Designing a minibinder against YkzI

The target is YkzI from Bacillaceae, or possibly one domain of it: MKQLMNTSLKKAGEKERTAVLRLEMDYELAVLFEAIEEKNERKMKECKQKLEKIRQELLRLKAL

The starting minibinder is: SEEELREGLEKAKEIRERLEKIWEMTEDPDLKEDVEIIMAFLEAIARELLSDPEMIDRAGNAIEIIARLVGAFEKEARREAEEKKQ

Predicted complex (target, then binder):
């Protein structure tokens, strides 16, 4: 019983984390667009690095 | 709704086709990598639509952001192609 309840809490926490990462993904994609329009290569690189970390975390959570 | 789901999946398919064309056109390895990353996120959004249709508003917002980004990639690929003709 206790182990089943802990498993449900883990799944709920992972679902919340996935939702947050997806919102962060949307934000970084929008910032990347603006950086490309501004030709700000430093910001483009920073956004791409953040997007790669988001992608890796979503893969770990099996959300990709 | 079924209509909204169909529209979202059709838009995602259109954007995927645009990304594939950019990938084929460009010789810039950095742009190819960018396109591949965005395709992975687009595929994740399409799977979200198919598995949880109640997320359609979030998926639609993400698709619109990606569409703008793909437009910027298309401009860059066209610039590259025009420079090669000259």
């Amino acid at each position: 019983m206790k182990q089943l309840m802990n498993t449900s809490l883990k799944k709920a926490g992972e679902k919340e984390r996935t939702a947050v990462l997806r919102l962060e993904m949307d934000y970084e994609l929008a910032v990347l667009f603006e950086a490309i329009e501004e030709k700000n290569e430093r910001k483009m690189k920073e956004c791409k690095q953040k997007l790669e970390k988001i992608r890796q975390e979503l893969l770990r959570l099996k959300a990709l | 709704s079924e209509e909204e789901l169909r529209e979202g999946l059709e838009k995602a398919k259109e954007i995927r086709e645009r990304l594939e064309k950019i990938w084929e056109m460009t010789e810039d390895p950095d742009l190819k990598e960018d396109v591949e990353i965005i395709m992975a996120f687009l595929e994740a959004i399409a799977r979200e639509l198919l598995s949880d249709p109640e997320m359609i508003d979030r998926a639609g917002n993400a698709i619109e952001i990606i569409a703008r980004l793909v437009g910027a990639f298309e401009k860059e690929a066209r610039r590259e192609a025009e420079e090669k003709k000259q």

All structures and changes in binding described here are computed predictions, not measurements.

Design 1. The binder receives E33->S, E48->Q and F73->L. In the parent, the best design so far, E33 has no steady contact with the target, E48 grazes the target's R22, and F73 grazes its I36. The combination is predicted to weaken binding, and the parent is kept. No reliable bound arrangement emerges, so neither the new contacts nor the responsible mutation can be identified.

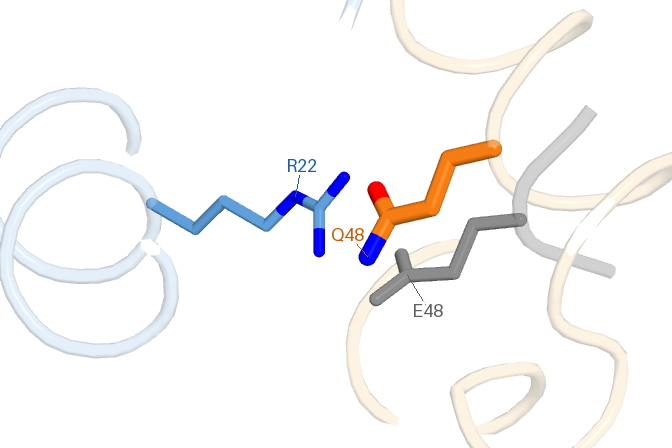
E48->Q near the target's R22, with the old side chain in gray, the new one in orange and target residues in blue. Dashes in these pictures mark polar contacts in a single prediction; the discussion ignores those that don't recur across predictions.

Design 2. A59->Y puts a large aromatic ring on the binder's third helix, where the alanine makes no lasting contact with the target. The mutation is computed to be unfavorable and is dropped. The modelled complex is too uncertain to interpret, although one possibility is that this position lacks room for a tyrosine.

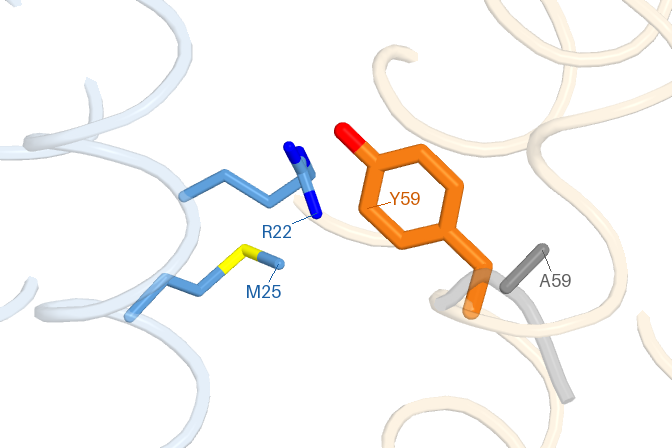
A59->Y with the target's R22 and M25.

Design 3. I37->L changes a residue on the binder's second helix that does not consistently reach the target. This is predicted to strengthen binding, and the design becomes the parent. L37 now rests against the target's L51 and R55. Leucine is the same size as isoleucine but branches farther from the backbone, which probably lets it reach L51 and the hydrocarbon stem of the arginine. It also tends to suit helices better.

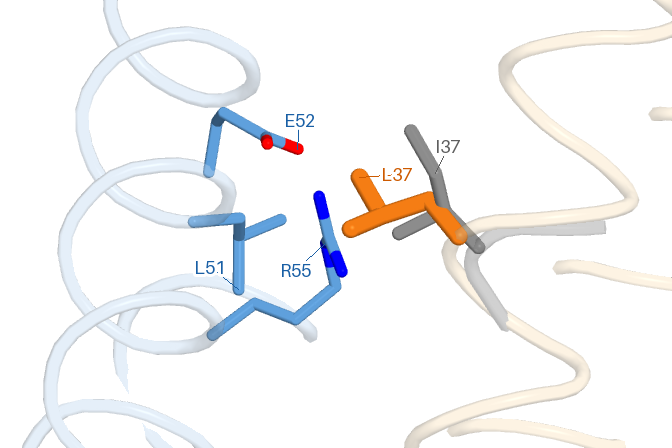
I37->L with the target's L51, E52 and R55.

Design 4. A62->K lengthens a side chain on the third helix that only brushes the target's D26. The computed effect is strongly unfavorable, so alanine stays. The lysine does lie against the target's M25 and D26 and forms a salt bridge with D26, but the binder's R58 loses its packing against the target's R22. A likely reading is that a long side chain crowds a spot where the helices sit close, at a cost the charge pair cannot repay.

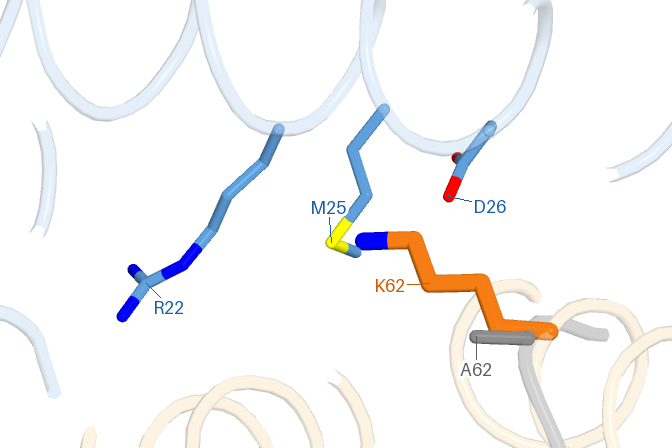
A62->K with the target's R22, M25 and D26.

Design 5. D34->Y, R47->Y and R68->I are made together. The binder's D34 forms a salt bridge with the target's K48, R47 skims its L64, and R68 leans on its F33. Binding is predicted to weaken, and the mutations are discarded. Y34 contacts the target's L32, M44 and K48, Y47 just reaches its K62, and I68 stays on F33. The binder's E33 takes over the salt bridge to K48, while its I65 loses the target's A30. Trading charged residues for bulkier or greasier ones may disturb the fit, but the individual effects cannot be separated.

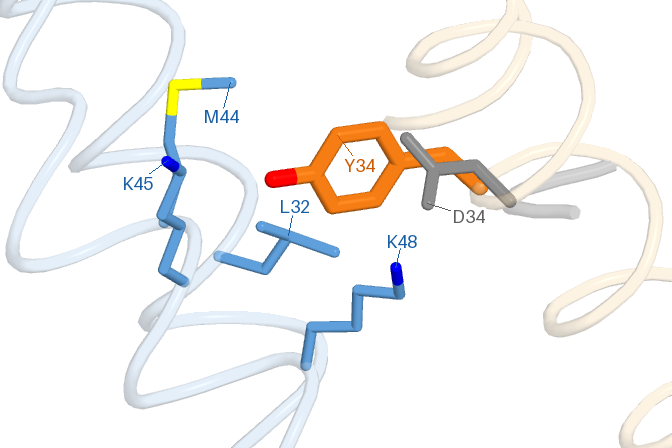
D34->Y with the target's L32, M44, K45 and K48.

Design 6. L37->W replaces the leucine that sits against the target's L51 and R55 with the largest amino acid. A large loss of binding is predicted, and the parent keeps L37. The tryptophan design has no dependable placement on the target. Its rigid double ring is probably too big for a space that leucine fills well.

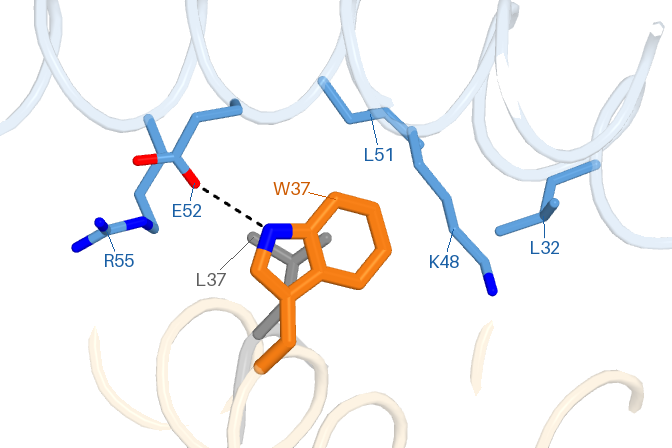
L37->W with the target's L32, K48, L51, E52 and R55.

Design 7. A40->D adds a negative charge to the second helix, where the alanine lightly touches the target's R55 and L64. The change is computed to be favorable and is carried forward with L37. D40 lies against R55 and forms a salt bridge with it, and the binder's R47 regains a hydrogen bond to the backbone of the target's L64 that the starting design had. The gain plausibly comes from meeting both parts of the arginine, with L37 against its stem and D40 at its charged tip.

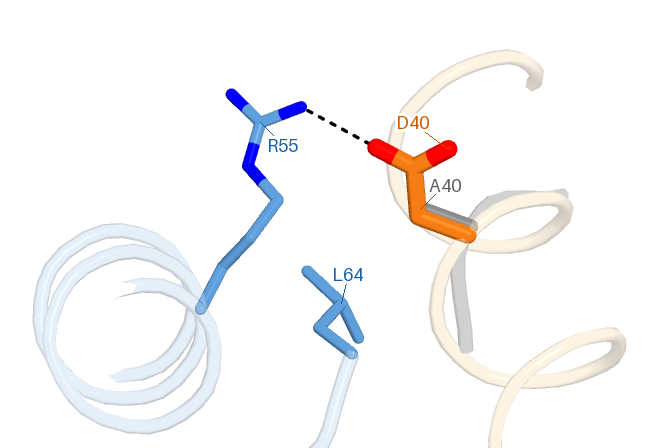
A40->D with the target's R55 and L64.

Design 8. The third helix receives R58->P, N61->K and A62->M. Beforehand, R58 and A62 only graze the target's D26, and N61 has no stable contact. Together the mutations are predicted to weaken binding greatly, and none is kept. P58 and K61 find no steady partner, while M62 presses against the target's M25 and D26. Proline may distort the helix, and methionine may repeat the crowding suspected with K62, but this design cannot tell those explanations apart.

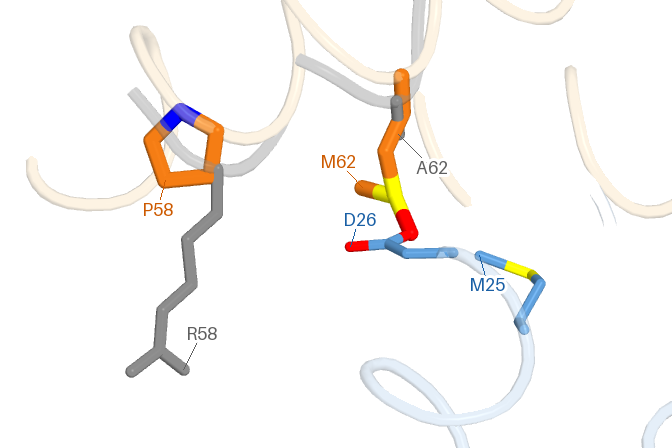
A62->M and R58->P with the target's M25 and D26.

Design 9. D30->S removes a charge from a binder position with no persistent target contact. Predicted binding is essentially unchanged, and the parent stands. The serine makes only glancing contact with the target's K48, which suggests that this position lies at the margin of the interface and contributes little with either residue.

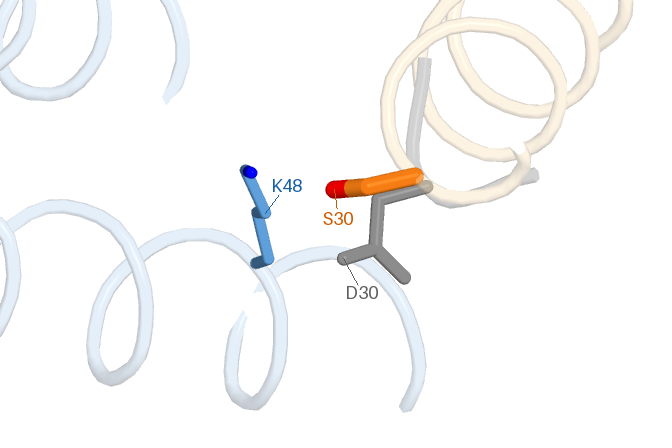
D30->S with the target's K48.

Design 10. L69->I alters the branching of a third-helix residue that nestles against the target's L29, L32 and F33. The mutation is computed to be neutral and is not adopted. I69 keeps those partners and also reaches the target's I36, while the binder's R47 loses its hydrogen bond to the L64 backbone. This hydrophobic patch appears to accept either shape at this size.

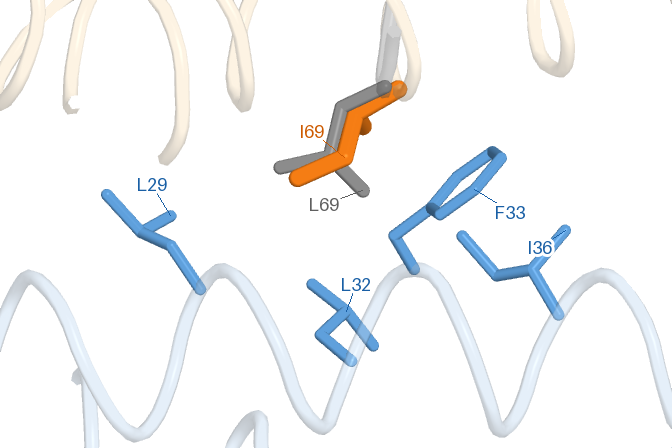
L69->I with the target's L29, L32, F33 and I36.

Design 11. F41->L shrinks a second-helix residue whose ring contacts the target's M25, L51, I54, R55 and L58. Little change in binding is predicted, so F41 remains. Leucine holds on to M25, L51 and R55 but no longer reaches I54 or L58. Elsewhere, the binder's E43 settles against the target's L64, and R47 hydrogen-bonds to the backbone of the target's K62. These additions may offset the lost packing.

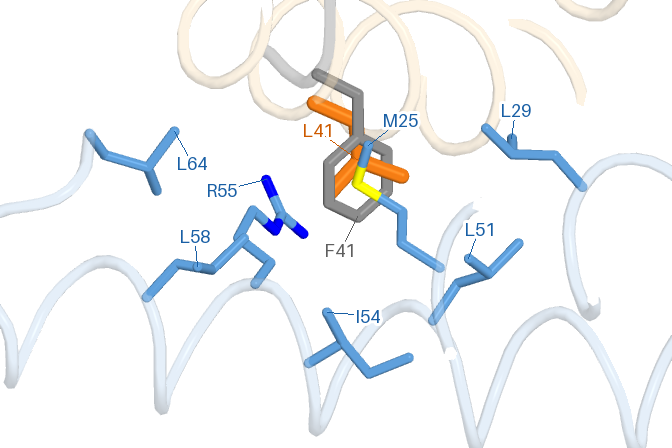
F41->L with the target's M25, L29, L51, I54, R55, L58 and L64.

Design 12. L69->W places a large aromatic side chain where leucine meets the target's L29, L32 and F33. The result is computed to be highly unfavorable, and the parent is unchanged. No trustworthy complex is obtained. Since isoleucine is tolerated here, excess bulk is the likely problem: a hydrophobic patch does not necessarily have space for a bigger hydrophobic residue.

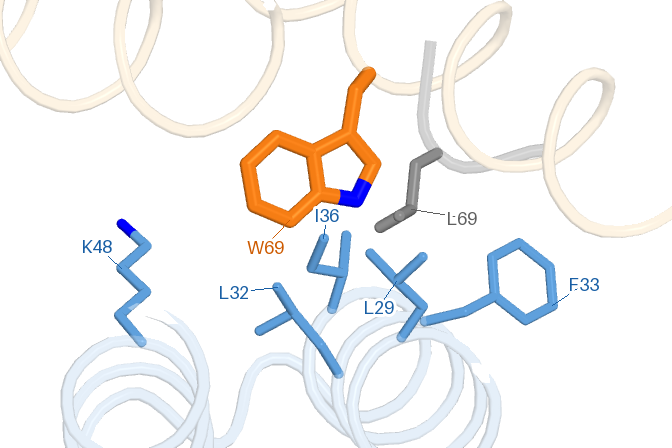
L69->W with the target's L29, L32, F33, I36 and K48.

Design 13. E33->S, A44->G and L69->I are combined. The binder's E33 has no regular partner, A44 brushes the target's R22, A63 and L64, and L69 lies against its L29, L32 and F33. This set is predicted to strengthen binding, and all three mutations join L37 and D40 in the new parent. S33 still makes no steady contact, G44 just touches A63 and L64, and I69 contacts L29 and F33. These contacts do not explain the gain. L69->I alone was neutral, so the other mutations or the combination may matter, but none can be credited individually.

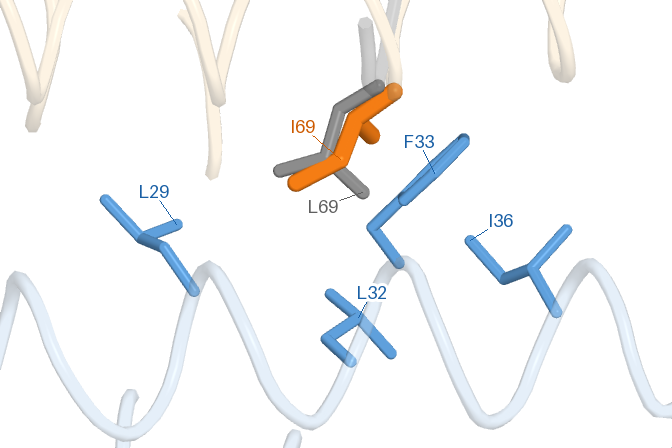
L69->I with the target's L29, L32, F33 and I36.

Design 14. The mutations are F41->L, E48->Q and R58->P. In this parent, F41 contacts the target's M25, L51, I54, R55 and L58, and E48 forms a salt bridge with its R22. The binder's R58 bridges to the target's D26 while also lying against the like-charged R22. The computed outcome is unfavorable, so the parent is retained. L41 gives up I54 and L58, Q48 touches R22 without a charge pair, and P58 only skims D26. The backbone of G44 gains a hydrogen bond to R22, and I69 regains the target's L32. Because F41->L was neutral in an earlier parent, the lost salt bridges or the proline are the likelier causes.

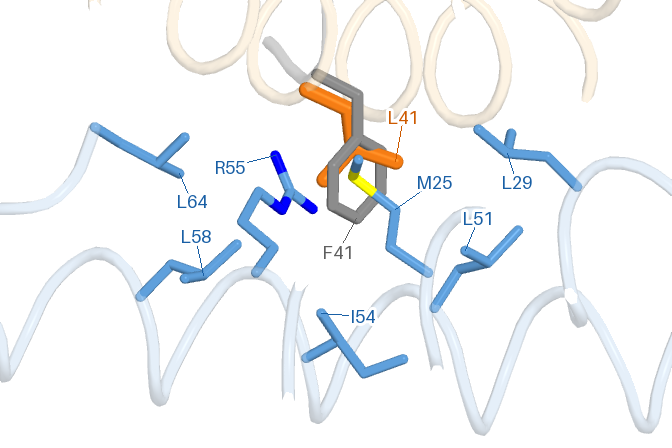
F41->L with the target's M25, L29, L51, I54, R55, L58 and L64.

Design 15. D34->T replaces the aspartate that lies against the target's K48 and forms a salt bridge with it. The prediction shows no appreciable change in binding, and D34 stays. Threonine hydrogen-bonds to K48, as does the backbone of the binder's D30. The binder's I65 and F73 also gain packing against the target's D26 and I36, respectively. A neutral polar partner for the lysine seems sufficient, perhaps helped by these adjustments.

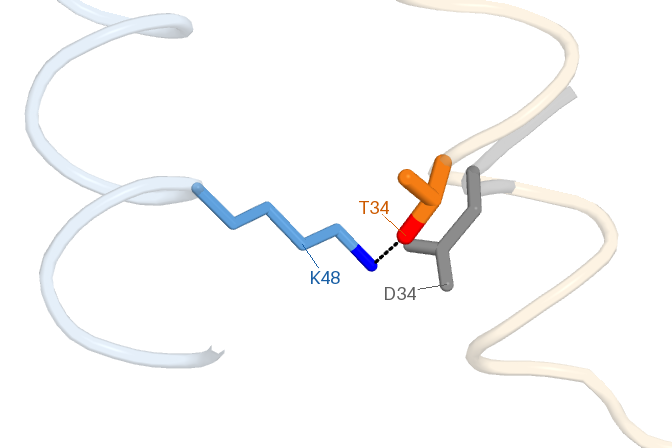
D34->T with the target's K48.

Design 16. F41->I, E48->Q and A62->M are introduced together. F41 spans the target's M25, L51, I54, R55 and L58, E48 pairs with its R22, and A62 grazes its D26. Binding is predicted to be much weaker, and the set is dropped. I41 contacts the target's M25, L29 and L51, Q48 touches R22 without the salt bridge, and M62 lies against M25, D26 and L29. The binder's I45 loses M25, although L37 and I69 pick up the target's K48 and L32, respectively. Crowding at position 62 would fit Designs 4 and 8, but the other mutations may share the cost.

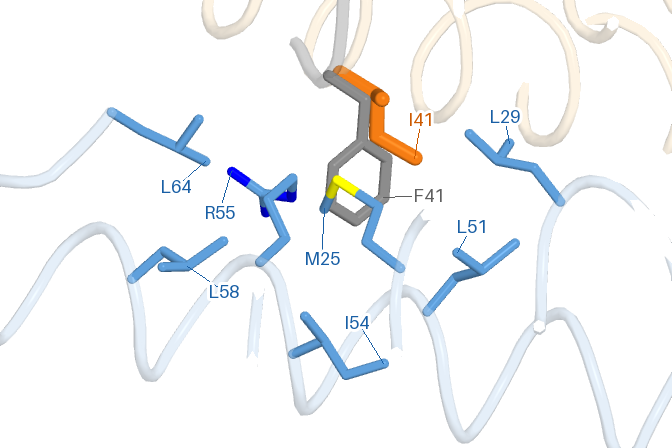
F41->I with the target's M25, L29, L51, I54, R55, L58 and L64.

Design 17. R68->K exchanges one long, positive side chain for another where the binder rests on the target's F33. The swap is computed to make no real difference and is not kept. Lysine lies against F33 too, probably because either residue can lay its hydrocarbon stem along the ring.

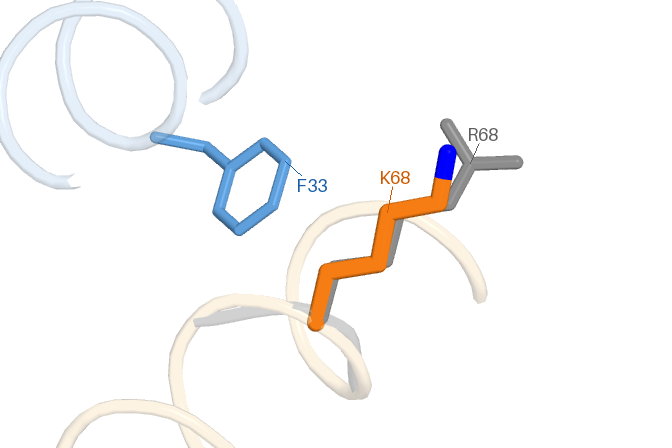
R68->K with the target's F33.

The best design overall is Design 13, which carries E33->S, I37->L, A40->D, A44->G and L69->I. It is predicted to bind far more strongly than the starting minibinder, and its interface is modelled with confidence.

Its sequence is: SEEELREGLEKAKEIRERLEKIWEMTEDPDLKSDVELIMDFLEGIARELLSDPEMIDRAGNAIEIIARIVGAFEKEARREAEEKKQ

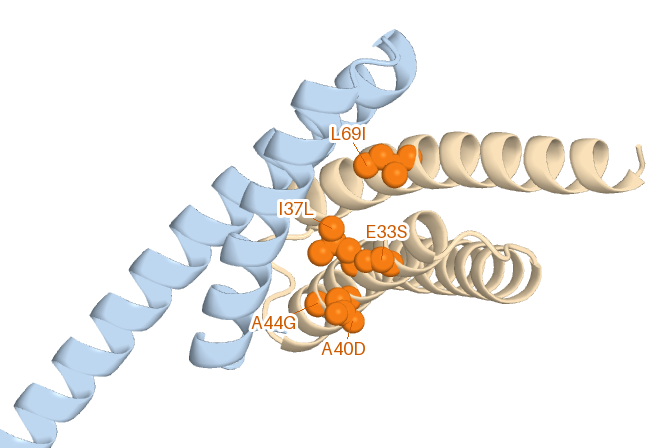
The whole final complex, with the target in pale blue, the binder in pale orange and the side chains that differ from the start as orange spheres.

Against YkzI, the predictions favor a close-fitting hydrophobic face on the binder's second and third helices. On the second, leucine at 37 meets the target's L51 and R55, phenylalanine or leucine at 41 covers its M25, L51 and R55, and I45 adds to the cover of M25. On the third, I65 and I66 rest on the target's L29, leucine or isoleucine at 69 meets its L29 and F33, and arginine or lysine at 68 lies along F33.

Around that face, the predictions favor polar partners for the target's charges. Aspartate at binder position 40, opposite the target's R55, has the clearest support, while position 34 accepts aspartate or threonine opposite its K48. The binder's E48 and R58 pair with the target's R22 and D26, respectively, and seem worth keeping, although they were only changed alongside other residues.

The predictions argue mainly against added bulk: tryptophan at binder position 37 or 69, tyrosine at 59, and a long side chain in place of the alanine at 62, even one that forms a salt bridge. Proline at 58 is also suspect, though it was never tested alone.